The surface this binder covered was a short, strongly aromatic stretch of a DUF1569 domain-containing protein from Flavobacteriia. There, a loop runs into a helix and presents a cluster of phenylalanines and tryptophans. The starting design, a 68-residue minibinder, met those rings with two helices and the loop between them. All structures and binding effects described here are model predictions, and experiments might show something different.

Target sequence: MQALKKLENQLAELHSYIELGNQNANNVSKVGTYWHIDHSLNVIKGIIQTLEESNPKNYAPKFSFWKWVVMTFKTIPRGKGKAPKQTLSAQEATHNSLLEKHASTIEEVAEIPAIDENKIFKHPLFGWMKKKETVKFITIHTHHHLKIIRDIVKKN

Starting binder: QINLTPAQRAYALRLSRELLRMAIRDGRKEGVPAREVRASFREFLYAYGLDSIARLLFPNGDDAADDF

Co-folded model of the target and the binder:
Amino acid sequence: MQALKKLENQLAELHSYIELGNQNANNVSKVGTYWHIDHSLNVIKGIIQTLEESNPKNYAPKFSFWKWVVMTFKTIPRGKGKAPKQTLSAQEATHNSLLEKHASTIEEVAEIPAIDENKIFKHPLFGWMKKKETVKFITIHTHHHLKIIRDIVKKN
Amino acid sequence: QINLTPAQRAYALRLSRELLRMAIRDGRKEGVPAREVRASFREFLYAYGLDSIARLLFPNGDDAADDF
């Protein structure tokens, strides 16, 4: 699966940024690189768990214009001047906590091929997606945060 | 609701028509009726404060036009 290989490469890049230490550039993001890494890993892990626990008979897709935009253009717009609601929780991400979370995320991503293709995830804006689309969305979401991390690092 | 200058509104309307055409075309490949694509796009426009564009694209509120 092309999306799976892309996700594996993204995890390797996230690891390299863990090793650079937490960096901040307020003109790029109101939170540091460790927040973006932690958030990316949490989203990956949470979606995989949701897929594993899902019941395919709940699948009731409908067209979402937002999903069409995101999947067609492979981009999520950055918020201007917006602080994430979870800024306080980002202060608890440490080098060691991120390495541990990253290692467990690697193991969970390695199990994606064994998940049945009809397993599902309900996105709040996109609605129901099957495994293949869901993994593609994970790569688009992770790419979005990697761009922000790269921009923060460039300013330092 | 977002306030647009007349020039901004004209550009946004043109862009919106092109995006809608593309979305209808892609939806057709997946068996999605054009009416469903139009309804979702209309909801999107109102949700993000683009009410004036939505009214220009869908003047009857329900999409009775079959130009796509």
């Amino acid at each position: 699966m092309q999306a799976l290989k892309k996700l594996e490469n993204q995890l390797a890049e996230l690891h390299s940024y863990i090793e650079l230490g937490n960096q901040n550039a307020n003109n790029v993001s109101k939170v540091g690189t460790y927040w973006h890494i932690d958030h990316s890993l949490n989203v990956i892990k949470g979606i995989i768990q949701t897929l594993e626990e899902s019941n395919p008979k709940n699948y009731a897709p409908k067209f979402s214009f937002w999903k069409w935009v995101v999947m067609t253009f492979k981009t999520i717009p950055r918020g201007k001047g917006k602080a994430p609601k979870q800024t306080l929780s980002a202060q608890e991400a440490t080098h060691n906590s991120l390495l541990e979370k990253h290692a467990s995320t690697i193991e969970e991503v390695a199990e994606i091929p064994a998940i049945d293709e009809n397993k599902i995830f309900k996105h709040p804006l996109f609605g129901w997606m099957k495994k293949k689309e869901t993994v593609k969305f994970i790569t688009i979401h992770t790419h979005h945060h990697l761009k922000i991390i790269r921009d923060i690092v460039k300013k330092n | 609701q977002i306030n647009l200058t007349p020039a901004q509104r004209a550009y946004a309307l043109r862009l919106s028509r092109e995006l809608l055409r593309m979305a209808i075309r892609d939806g057709r490949k997946e068996g999605v009726p054009a009416r469903e694509v139009r309804a979702s796009f209309r909801e999107f426009l109102y949700a993000y404060g683009l009410d004036s564009i939505a009214r220009l694209l869908f003047p009857n509120g329900d999409d009775a036009a079959d130009d796509f």

On the binder's first helix, L19, M22 and A23 gathered around target W68, and D26 hydrogen-bonded to it. L19 also reached target F73, and A23 touched target F65. Binder V32, in the loop, joined E36, V37 and S40 of the second helix around target F63, with E36 and S40 also hydrogen-bonding to the target backbone. Farther along, binder F41, F44 and Y48 together covered target F65 and W66. This design was the first baseline, the best design so far against which each variant was judged.

With F44→M in round one, the binder was predicted to grip the target about as well as before. Methionine lay against target F65 and W66 just as phenylalanine had, suggesting that a flexible hydrophobic chain could stand in for the ring. The baseline kept F44.

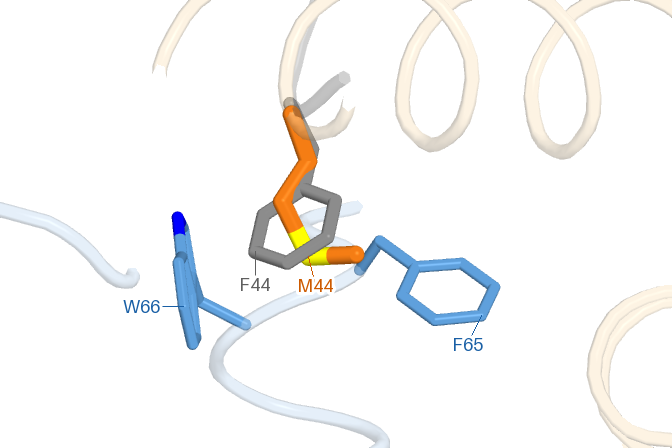
Binder F44→M beside target F65 and W66, with the old side chain in gray, the new one in orange and target residues in blue. Each close-up shows one of several predicted models, with close polar atoms joined by dashes; the text goes by what most predictions agree on, which may be fewer bonds.

Following Y11→K, L19→A and D62→A in round two, the modelled complex showed impaired binding, and the substitutions were dropped. Only L19 had been in steady contact with the target, at W68 and F73. Shortening it to alanine may have removed useful hydrophobic surface, but the variant could not be placed reliably, and the three effects could not be separated.

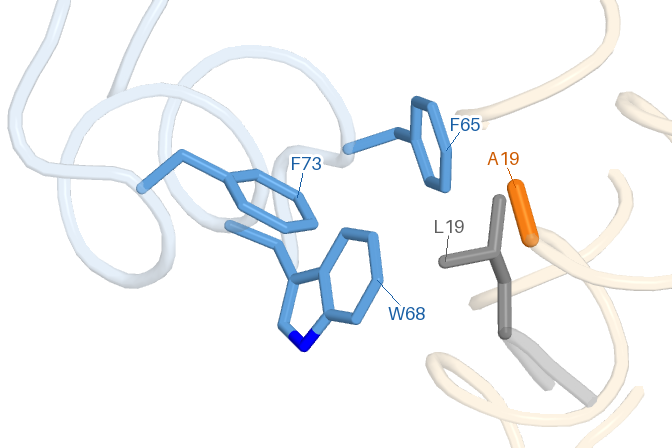
Binder L19→A with target F65, W68 and F73.

In round three, the V37→N variant's affinity was estimated to be far lower than the baseline's. Valine had rested against target F63, and no dependable arrangement emerged for asparagine. A polar amide probably made a poor partner for that ring, since burying it means giving up hydrogen bonds to water.

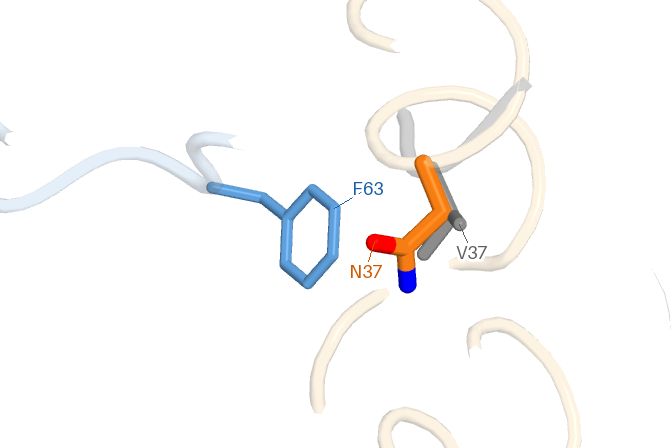
Binder V37→N near target F63, with the variant laid onto the earlier design's pose.

With D26→E, V32→L and Y48→E in round four, the binder was predicted to grip far less well. The original residues had contacted target W68, F63 and W66, respectively, while the new contacts were uncertain. A displaced hydrogen bond, a crowded loop or a charge beside tryptophan could each have contributed.

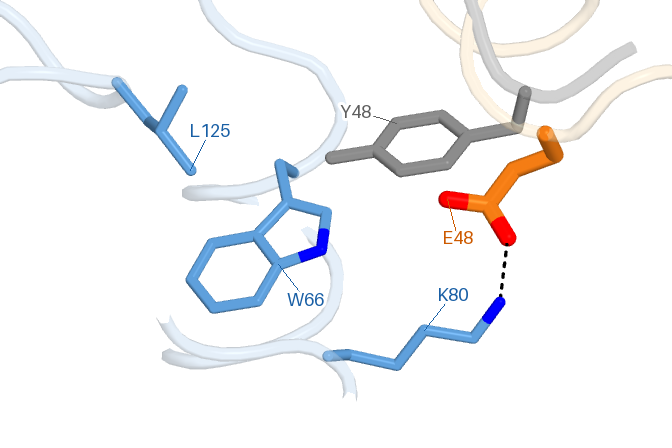
Binder Y48→E with target W66, K80 and L125.

Following M22→W, V32→L and F41→N in round five, computed binding was severely impaired. The substitutions added bulk where the binder had met target W68 and F63, and put a polar group where it had met F65. Without a trustworthy model of the complex or separate variants, none could be singled out.

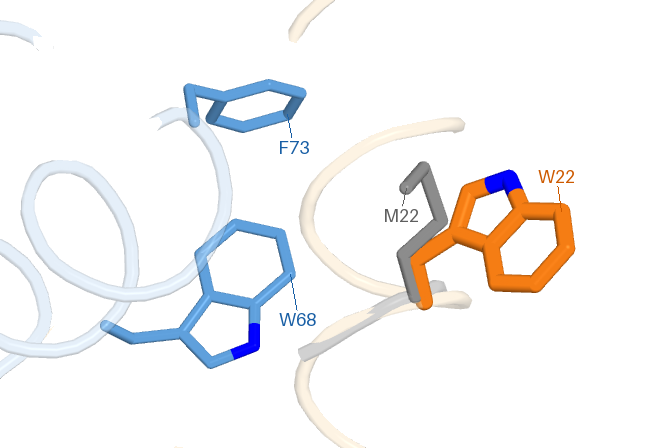
Binder M22→W near target W68 and F73, superimposed on the earlier design's pose.

The affinity of round six's F41→D variant was estimated to be far below the baseline's. Phenylalanine had leaned on target F65, whereas aspartate's placement was unresolved. Trading a hydrophobic contact for a charge that is costly to bury was a likely cause.

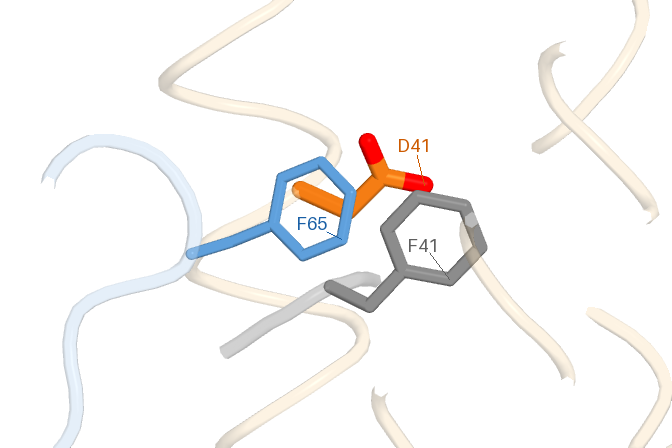
Binder F41→D beside target F65.

With L19→M, M22→F and D26→I in round seven, the binder was expected to hold the target less tightly. All three original residues had contacted target W68, and the new arrangement was unclear. Isoleucine cannot make aspartate's side-chain hydrogen bond, although the two reshaped hydrophobic neighbours may have mattered as much.

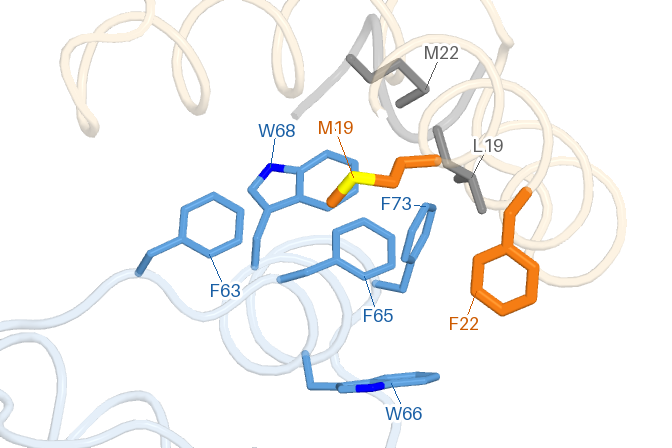
Binder L19→M and M22→F with target F63, F65, W66, W68 and F73.

Following L19→V, D26→A and F44→Y in round eight, predicted binding fell sharply. The variant had shorter side chains where the baseline met target W68, no hydrogen-bonding side chain at position 26, and an extra hydroxyl on the ring that had faced target F65 and W66. It had no convincing bound structure, and any of these changes could have been responsible.

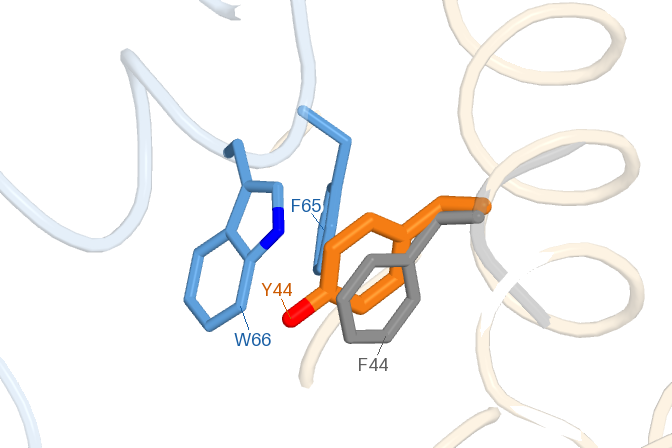
Binder F44→Y near target F65 and W66, overlaid on the earlier design's pose.

In round nine, the L19→F variant's estimated affinity was lower than the baseline's. Leucine had fitted against target W68 and F73, but phenylalanine's contacts could not be established. Aromatic rings often pair well, yet this larger, flatter side chain may not have suited the available space.

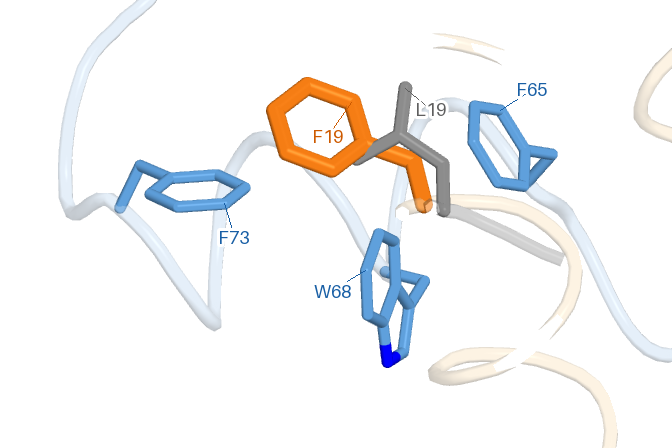
Binder L19→F among target F65, W68 and F73.

With V32→I in round ten, the binder's predicted grip weakened. Valine had touched target F63 from the binder's loop, and isoleucine adds just one carbon. That hinted at a snug site, though the modelled complex was too uncertain to confirm crowding.

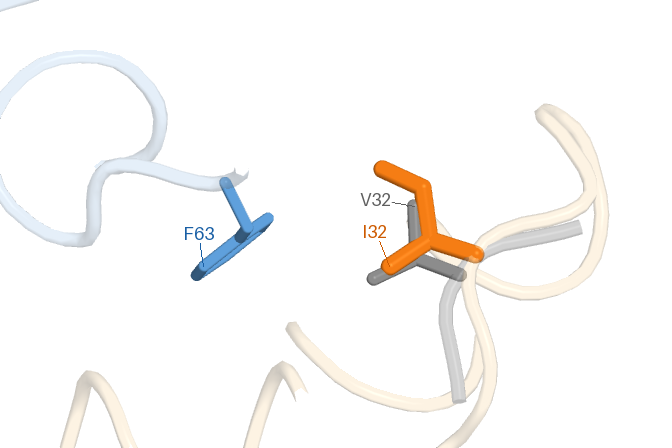
Binder V32→I next to target F63.

Following V37→M in round eleven, the complex showed much poorer computed binding. Valine's contact with target F63 had no reliable counterpart in the variant. Since both polar asparagine and hydrophobic methionine had fared badly here, valine's compact, branched shape seemed to matter.

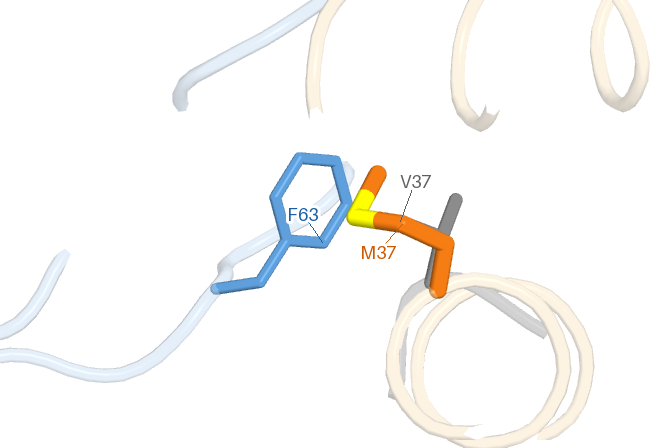
Binder V37→M near target F63, with the variant set onto the earlier design's pose.

The affinity of round twelve's S40→G variant was estimated to be far lower than that of the baseline, still the starting design. Serine had touched target F63 and hydrogen-bonded to the backbone of target F65. Glycine has no hydroxyl and tends to loosen helices, either of which might explain the loss, though the variant's position on the target was uncertain.

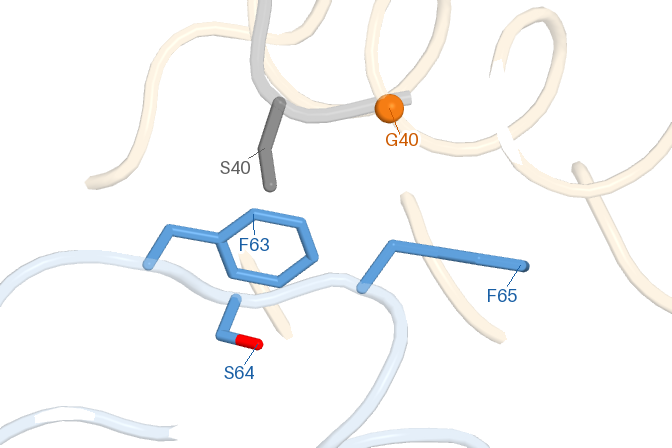
Binder S40→G with target F63, S64 and F65.

With Y48→M in round thirteen, the binder was predicted to grip the target better. Both side chains lay against target W66, so the contacts alone did not explain the gain. Flexible methionine may have settled more comfortably against the tryptophan. The substitution entered the baseline.

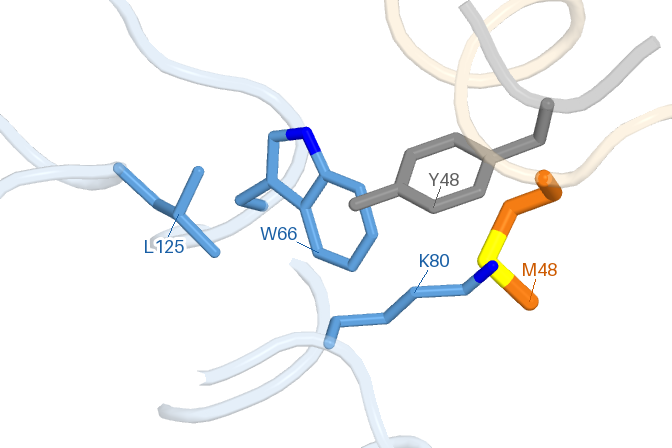
Binder Y48→M with target W66, K80 and L125.

Following F44→L in round fourteen, the modelled complex showed improved binding over that new baseline. Leucine kept phenylalanine's contacts with target F65 and W66. Elsewhere, binder V37 gained a contact with F65, while binder M48 lost its contact with W66. The smaller side chain may have let the second helix seat differently. L44 was carried forward alongside M48.

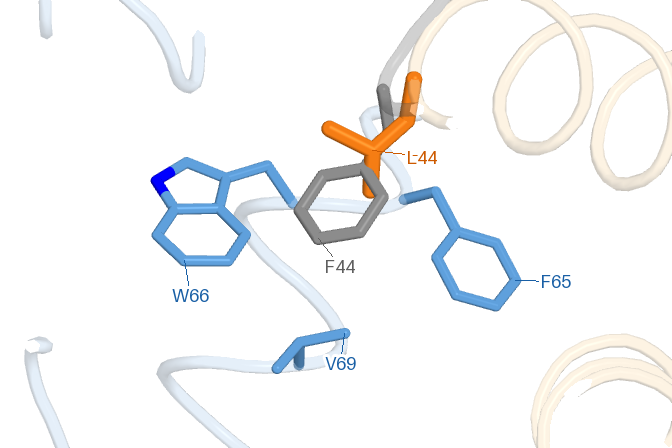
Binder F44→L beside target F65, W66 and V69.

In round fifteen, the F41→H variant's affinity was estimated to be far below the baseline's. Phenylalanine had covered target F65, and histidine could not be positioned with confidence. As with asparagine and aspartate, polarity was a plausible problem, even though histidine kept an aromatic ring. F41 stayed in the baseline.

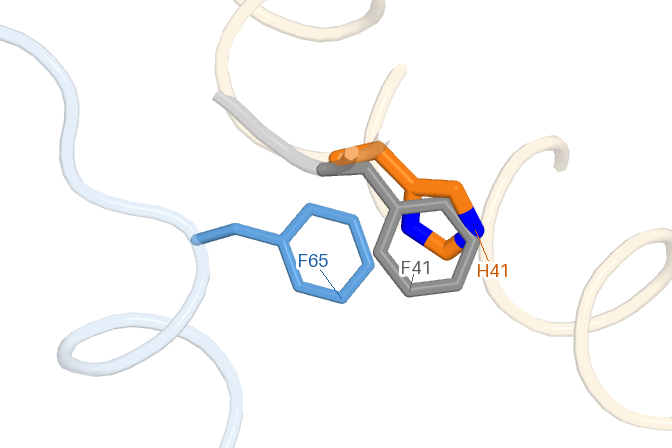
Binder F41→H near target F65, superimposed on the earlier design's pose.

With L19→I in round sixteen, the binder was expected to grip far more weakly. Leucine's contacts with target W68 and F73 gave way to an unresolved interface. Isoleucine is the same size but branches closer to the backbone, which pointed to a need for leucine's particular shape. The baseline retained L19.

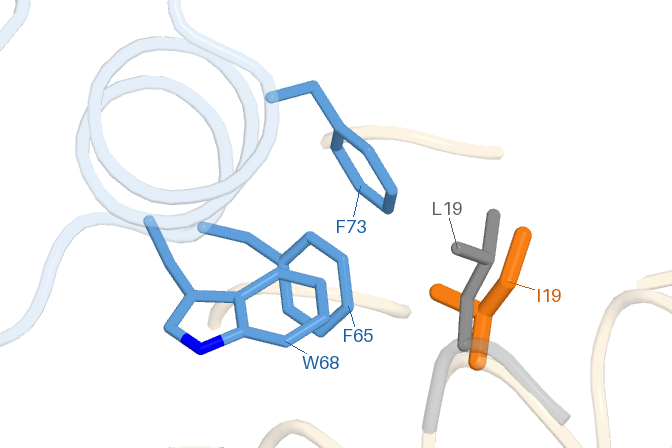
Binder L19→I with target F65, W68 and F73.

Following Y11→A, F41→L and L44→M in round seventeen, predicted binding improved, and all three were kept. Position 11 made no lasting target contact before or after. L41 took over the contact with target F65, M44 kept those with target F65 and W66, and binder L19 now reached F65 too. The hydrophobic side chains may have fitted better as a group, but no single substitution could take the credit. Methionine at 44 had only matched phenylalanine in round one, among different neighbours.

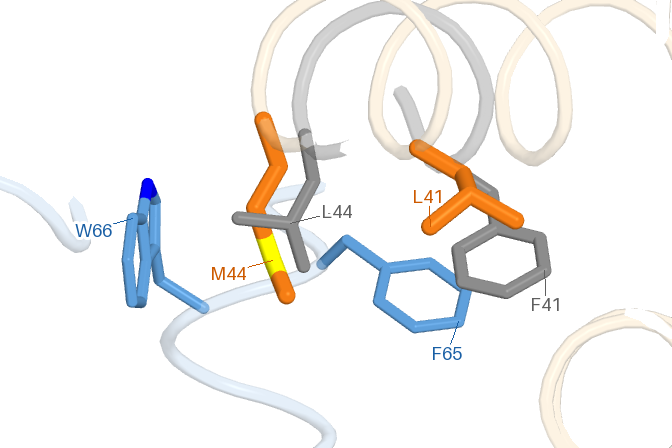
Binder L44→M and F41→L beside target F65 and W66.

That variant was the best of the series and was predicted to bind far better than the start, from which it differed by Y11→A, F41→L, F44→M and Y48→M. Its interface was modelled with confidence and showed binder M48 against target W66 once more.

Final binder: QINLTPAQRAAALRLSRELLRMAIRDGRKEGVPAREVRASLREMLYAMGLDSIARLLFPNGDDAADDF

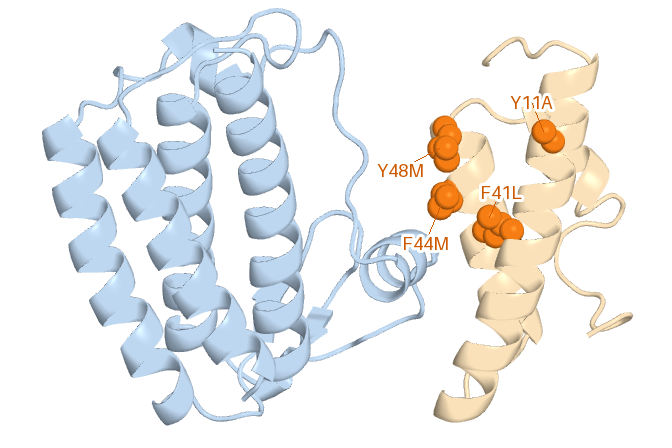
The whole final complex, with the target in pale blue, the binder in pale orange and the side chains that differ from the start as orange spheres.

For this target, the predictions favored closely fitted, mostly non-aromatic hydrophobic side chains around its rings. At target F63, they favored compact valines at binder positions 32 and 37, plus serine at 40 to hydrogen-bond to the nearby backbone. At target W68 and F73, they favored leucine at 19 over every alternative tried. Binder M22 and D26 were changed only in combinations, and A23 and E36 never were, so their individual requirements remained open.

Over target F65 and W66, the preferred set was leucine at binder position 41 with methionines at 44 and 48, and leucine also served well at 44. The changes to avoid, by these predictions, were polar or charged residues at 37 and 41, extra bulk at 32 and 37, glycine at 40, and a different shape at 19.